# Redesigning a minibinder against Antitoxin

Target, Antitoxin: MTVTAMRQAKQGKDDHSPVVAAFWDFSAGREKLSEAERLQQIRDGFAADLVQAVKATFTLPERSLETLLNASISTLERRRRERKVLDPVASERLDRIAMVCQLAEDVFESRQAAAEWMSRANRSLGDQAPIMLCETEIGAKQVRRVLNALDWGGAA

Starting binder: LREIVNFAVAFMRNDDIDEDDAFEALRELLREAEGLPPKQREKAIFILFHLFSNHLYRKRKAAKSQ

Modelled complex:
Amino acid sequence: MTVTAMRQAKQGKDDHSPVVAAFWDFSAGREKLSEAERLQQIRDGFAADLVQAVKATFTLPERSLETLLNASISTLERRRRERKVLDPVASERLDRIAMVCQLAEDVFESRQAAAEWMSRANRSLGDQAPIMLCETEIGAKQVRRVLNALDWGGAA
Amino acid sequence: LREIVNFAVAFMRNDDIDEDDAFEALRELLREAEGLPPKQREKAIFILFHLFSNHLYRKRKAAKSQ
């Protein structure tokens, strides 16, 4: 089976979920912010609706989502229903994820490819999915290092 | 570059693809990358090898776990 035949078989399938688009719109909006603006937004808290956007974009199991955002699913769902914001820990982690995802999108030049790469275990990152490393700033730094290395391969 | 990367990611998502088919897909994608401007071509080559290496690693690790 050739690459051309495989392309034709898969060509009609795109996931155009509005929830996934919401994540990337959130992520893109952050590129324009100063550090002071980012800090203020983290302190104010992001809308709990973004939890479902993250879950859908990266196909995260509920347990992974709880670890990443440091909250139970029931807590996250209650805040969404009450139209409340996430606490500062979850908000800081979402900001970090969004910033790393902007870099991933720049490197792969595709939101679909960036999300897939962020979601799958990676040999260069100790067999962890890059998105799960974004739980900590040190883990996110490791993810950025790999992404920059891929991008620098094109910068001569 | 976007089209080459998108296909590579979608193609290698399937862990059932045997190593020979993965090598054939990589070879064809590298050939398509030759049509890119030099900067994009070099970037595509690094990305393709990165994705391919991770695909083989995951397949081999999954095989050992069984």

All structures and outcomes here are model predictions, so experiments could tell a different story.

## Candidate 1

What do F11D and Y57R do to the starting binder?

Prediction: The candidate ranks far worse, and the complex cannot be placed reliably. Phe11 originally rests against target Met6, while Tyr57 lies on target Arg123 and hydrogen-bonds to target Asp127. Trading both rings for charges may spoil that packing, though either replacement could be responsible.

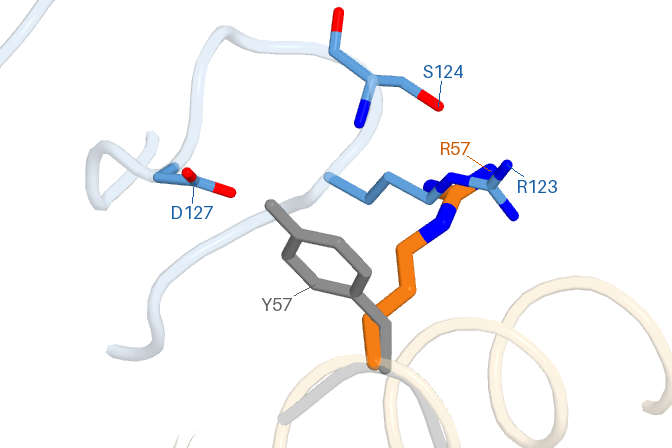
Y57R overlaid on the earlier pose near target Arg123 and Asp127, with the old side chain gray, the new one orange and target residues blue. In every panel, a dashed line is a polar contact in that particular model; the text follows the consensus of the predictions, so the two can differ.

## Candidate 2

How do E32Q and N54H fare together?

Prediction: They rank far worse, with no dependable binding arrangement. Neutral glutamine cannot keep Glu32's salt bridge to target Arg7. Histidine may fit poorly where Asn54 meets target Asn122 and hydrogen-bonds to the backbone of target Arg123.

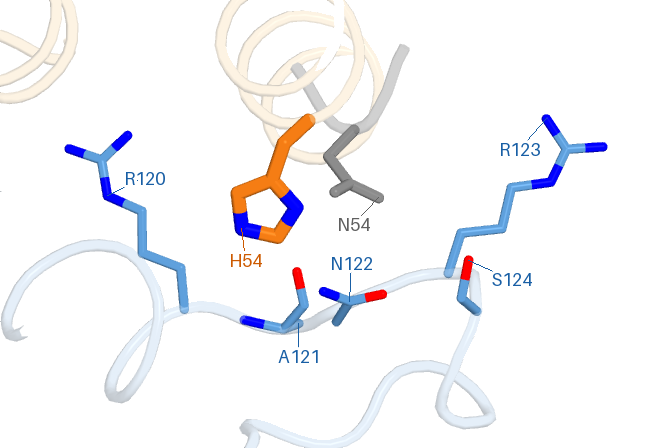
N54H beside the target loop from Arg120 to Ser124.

## Candidate 3

What happens with E32D alone?

Prediction: The ranking is about the same, and the starting binder remains the working design. The shorter acid in helix 2 loses the salt bridge to target Arg7, while binder Ala10 gains contact with target Lys10. The bridge appears dispensable, which casts suspicion on N54H in the previous candidate.

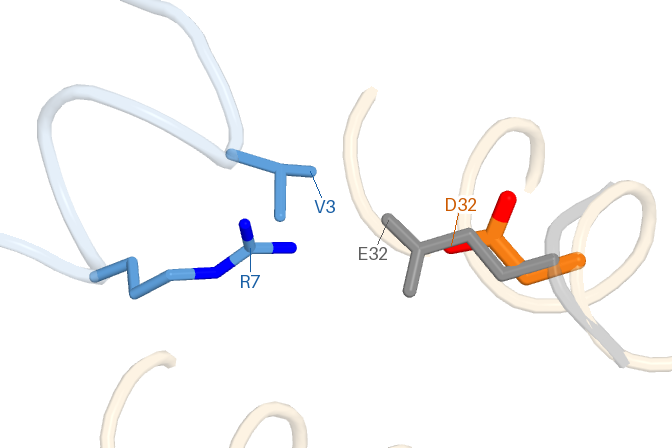
E32D near target Val3 and Arg7.

## Candidate 4

What comes of pairing F7A with R58Y?

Prediction: This pair ranks far better and gives the new working design. In helix 3, Arg58 hydrogen-bonds to the backbone of target Ala121 but sits near target Arg120, another positive charge. Tyr58 instead lies along target Ala121, Asn122 and Arg123, hydrogen-bonding to the target's Arg123 backbone and Asp127. In helix 1, Ala7 keeps contact with target Arg7 but gives up target Val3 and Met6, and binder Leu29 now meets that valine.

Less repulsion and a closer fit to the loop plausibly outweigh the bonds that binder Arg13 and Asp15 lose to target Arg120, although neither replacement is tested alone.

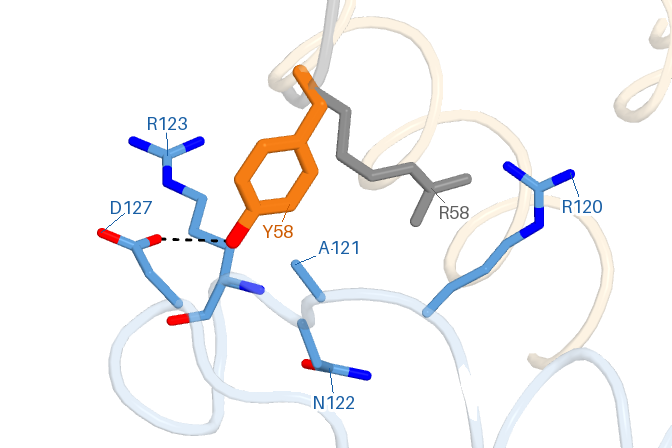
R58Y with target Arg120, Ala121, Asn122, Arg123 and Asp127.

## Candidate 5

Where do K39R and Y57L, both in helix 3, leave the design?

Prediction: It ranks worse, so neither is kept. Position 39 trades a glancing contact with target Gly154 for one with target Asp151. Leu57 still meets target Arg123, but binder Tyr58 loses its hydrogen bond to that residue's backbone. The Tyr57 ring may help position its neighbor.

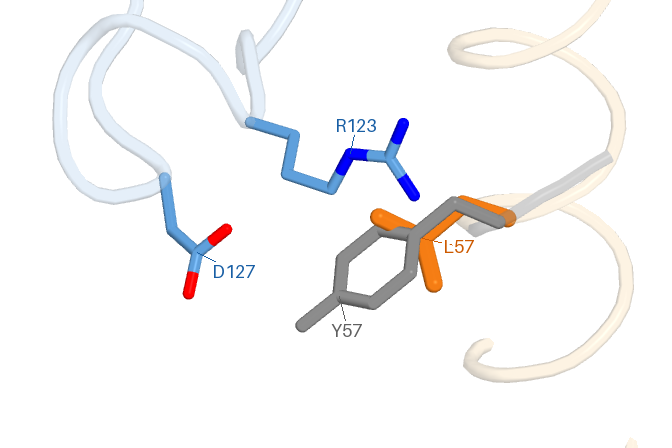
Y57L next to target Arg123 and Asp127.

## Candidate 6

What does trimming a helix 2 side chain with L29A do?

Prediction: The candidate ranks worse and is set aside. Alanine loses leucine's contact with target Val3, and binder Glu28, Phe11 and Arg13 lose their packing against target Val3, Met6 and Gln112, respectively. Leucine's nonpolar bulk seems to steady the whole patch.

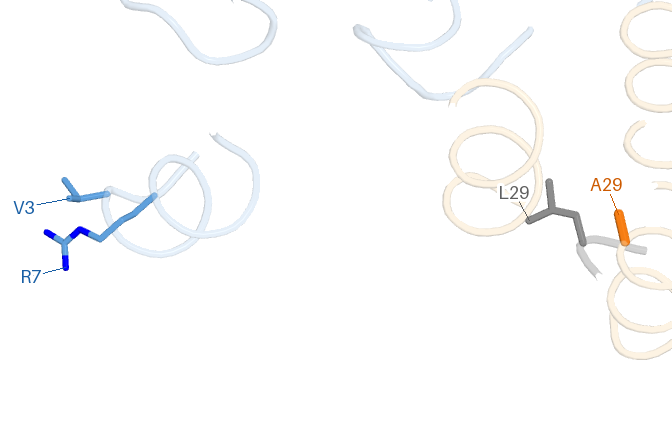
L29A near target Val3 and Arg7.

## Candidate 7

How does the design respond to E32W?

Prediction: Its rank is essentially unchanged, and Glu32 stays. Tryptophan exchanges the salt bridge to target Arg7 for packing against target Val3 and Arg7. With both a short acid and a large ring tolerated, this position looks permissive.

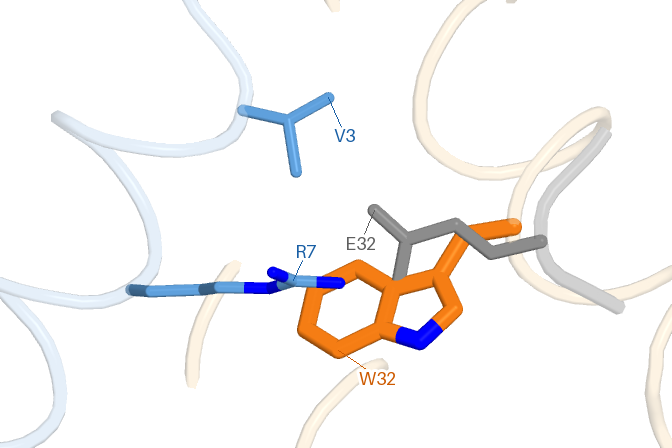
E32W alongside target Val3 and Arg7.

## Candidate 8

What if L1Y and I4W put aromatic rings near the binder's amino terminus?

Prediction: The result ranks far worse and is dropped. Tyr1 meets target Glu109 as leucine does, and Trp4, like isoleucine, only grazes target Arg7. Farther away, binder Arg13 loses its salt bridge to target Glu116 while gaining contacts with target Arg120. That shift may matter, but the contacts do not clearly explain so large a decline.

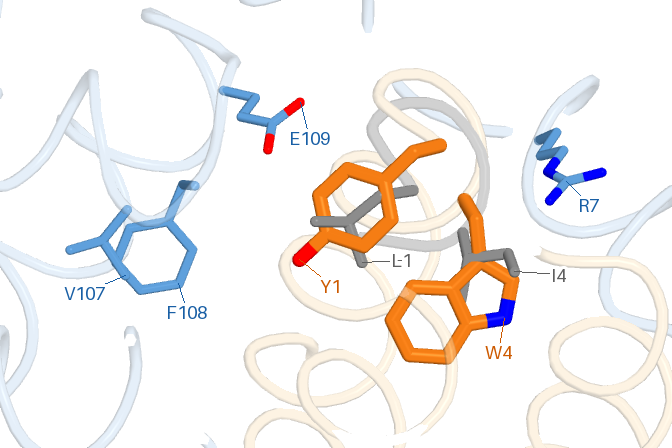
L1Y and I4W with target Arg7, Val107, Phe108 and Glu109.

## Candidate 9

What is the combined effect of N6D, M12V and Q40R?

Prediction: The candidate ranks better, and all three enter the working design. Asp6 preserves asparagine's hydrogen bond to target Ser110, and Val12, like methionine, only brushes target Arg120. Where Gln40 has no lasting contact, Arg40 forms a salt bridge with target Glu109. Binder Asp15 also regains its bridge to target Arg120. Added charge pairing is a plausible cause, though the credit cannot be divided.

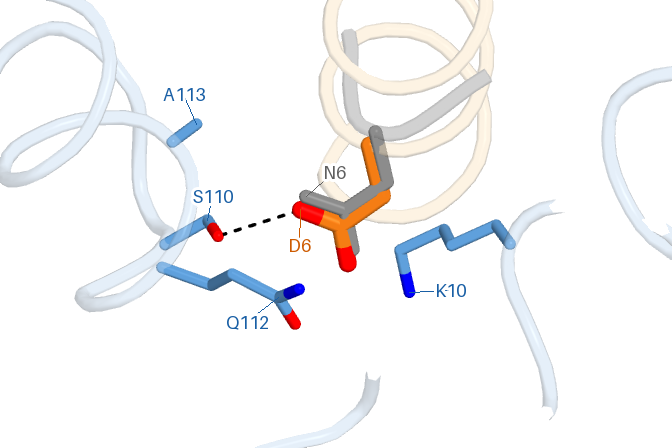
N6D near target Lys10, Ser110 and Gln112.

## Candidate 10

Does S53G in helix 3 make a difference?

Prediction: It ranks about level with the working design, which keeps Ser53. Neither residue holds a contact with the target, and glycine's tendency to loosen helices has no evident cost here.

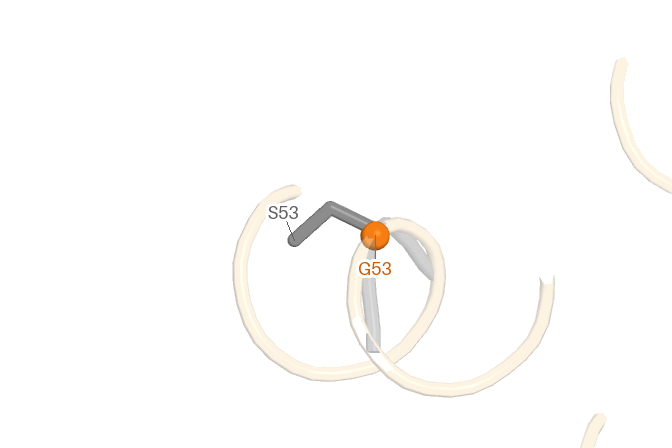
S53G, with no target residue close enough to draw.

## Candidate 11

How do D21Y and H50M compare with the working design?

Prediction: They rank far worse and are discarded. His50 hydrogen-bonds to target Trp117 and Asn122 while resting against target Trp117 and Leu150. Methionine lacks the ring nitrogens and keeps only the leucine contact. Tyr21 merely skims target Met1, whose backbone Asp21 hydrogen-bonds to. Losing polar bonds at either site could explain the decline.

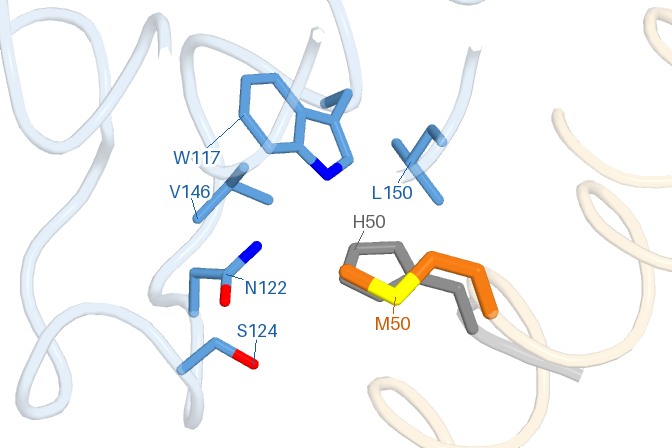
H50M among target Trp117, Asn122 and Leu150.

## Candidate 12

What follows from A10D together with K39R?

Prediction: This combination ranks better and becomes the working design. Position 10 trades alanine's contact with target Lys10 for a hydrogen bond to target Gln112. Unlike Lys39, which has no stable partner, Arg39 lies against target Trp152 and hydrogen-bonds to the backbone of target Asp151. Binder Glu28 also gains a hydrogen bond to target Thr4. Since K39R is part of the worse-ranking candidate 5 too, any benefit from it may depend on its surroundings.

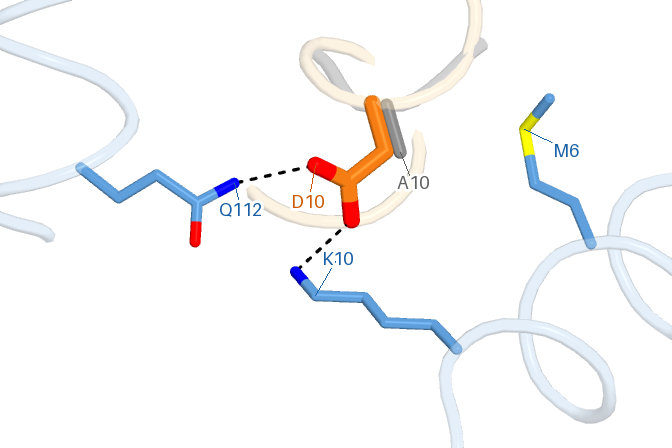
A10D beside target Met6, Lys10 and Gln112.

## Candidate 13

What happens when L29V accompanies K43F?

Prediction: The design ranks far worse, with no trustworthy placement on the target, and both replacements are dropped. Lys43 in helix 3 bridges target Glu109 and Asp151 and hydrogen-bonds to the backbone of target Val107. Phenylalanine can make none of these bonds in that acidic patch. The shorter Val29 may also reach target Val3 less well than leucine does.

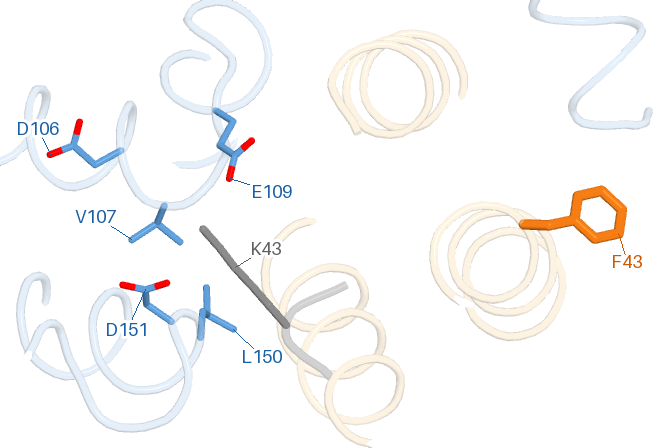
K43F overlaid on the earlier pose near target Val107, Glu109 and Asp151.

## Candidate 14

How does the trio D6F, D21L and L29Q fare?

Prediction: It ranks far worse, leaving the working design as it is. Phe6 leans on target Gln112 in place of aspartate's hydrogen bond to target Ser110. Leu21 loses the bond to the backbone of target Met1, and polar Gln29 hardly reaches target Val3, where leucine packs. Each replacement plausibly mismatches the local chemistry, and binder Glu3, Asp10 and Glu28 lose hydrogen bonds as well.

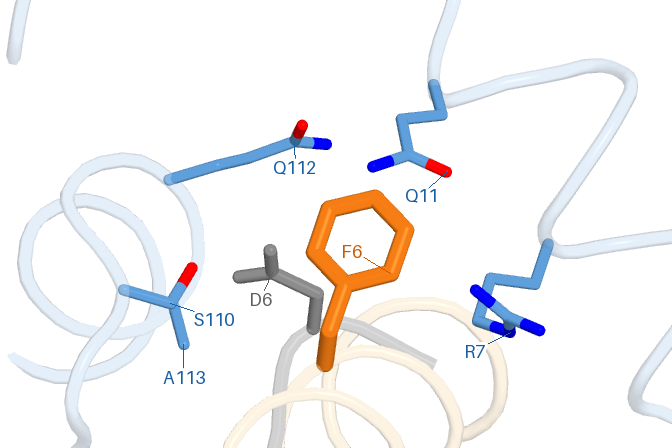
D6F near target Ser110, Gln112 and Ala113.

## Candidate 15

What does F46A do in helix 3?

Prediction: It ranks better and is carried forward. Phe46 makes only marginal contact with target Leu150, whereas Ala46 settles against target Gly153. A small side chain may let the helix sit more comfortably here, even though binder Glu28 loses its hydrogen bond to target Thr4.

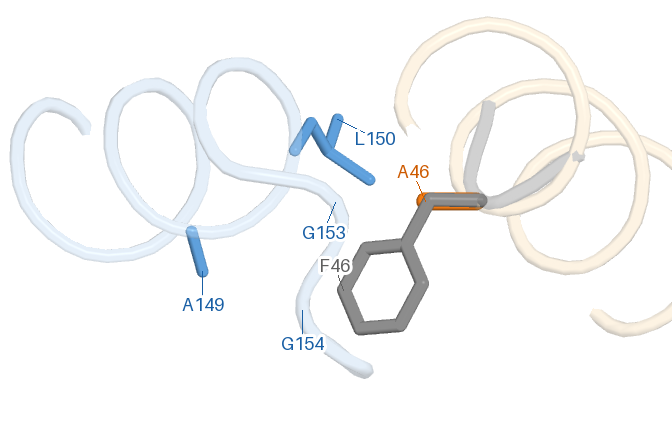
F46A with target Ala149, Leu150, Gly153 and Gly154.

## Candidate 16

Where do D6E and D10T place the design?

Prediction: The ranking barely moves, so both aspartates stay. Glu6 retains the hydrogen bond to target Ser110 and adds packing there. In the working design, Asp10 now has a salt bridge to target Lys10 as well as its bond to target Gln112. Thr10 loses both but rests against target Met6 and Lys10, so the added packing may offset the loss.

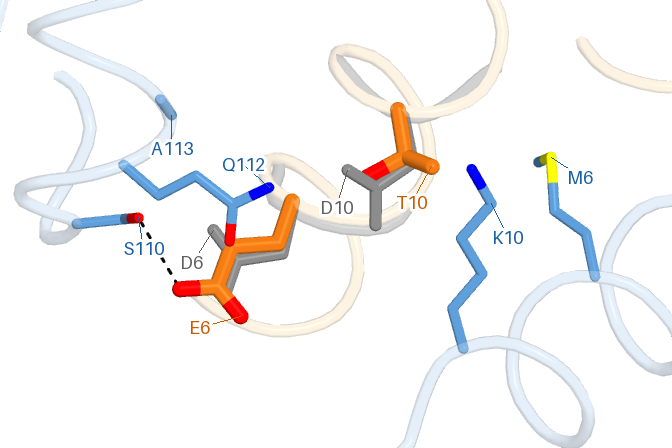
D6E and D10T near target Met6, Lys10, Ser110 and Gln112.

## Which design ranks best overall?

Candidate 15 does, and it ranks far better than the starting binder, with a confidently predicted interface. It carries N6D, F7A, A10D, M12V, K39R, Q40R, F46A and R58Y.

Final binder: LREIVDAAVDFVRNDDIDEDDAFEALRELLREAEGLPPRRREKAIAILFHLFSNHLYYKRKAAKSQ

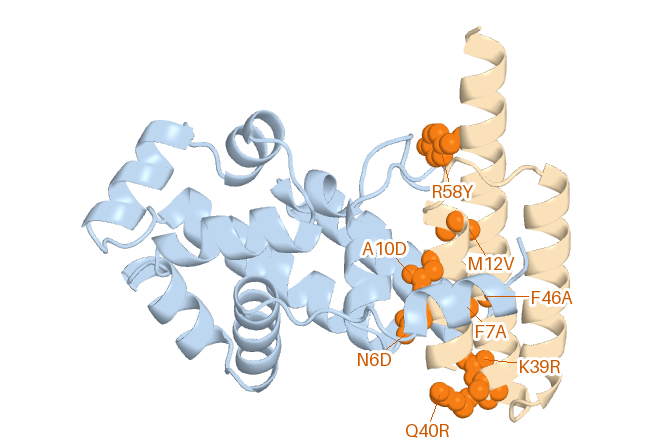
The whole final complex, with the target pale blue, the binder pale orange and side chains that differ from the start as orange spheres.

## What does this target want from a binder?

The predictions favor a helix 3 that matches several target surfaces in turn. Positive side chains at binder positions 40 and 43 face target Glu109, with Lys43 also reaching target Asp151, while Arg39 lies on target Trp152. Small Ala46 fits against target Gly153. Binder His50, Asn54, Tyr57 and Tyr58 then supply rings and hydrogen-bonding groups for target Trp117 and the target loop from Ala121 to Asp127.

On the other helices, the predictions favor nonpolar bulk at Leu29 against target Val3 and at Phe11 against target Met6. These go with hydrogen-bonding side chains at binder positions 6 and 21, for target Ser110 and Met1, and with Arg13 opposite target Glu116. Binder positions 32 and 53 tolerate the single replacements tried.

Designs tend to rank worse when they shrink Leu29, put large rings at positions 1 and 4, or replace polar anchors such as Lys43 and His50 with nonpolar residues. The preferences for Leu29 and Ala46 rest on single replacements, while the others are inferred from combined replacements and modelled contacts.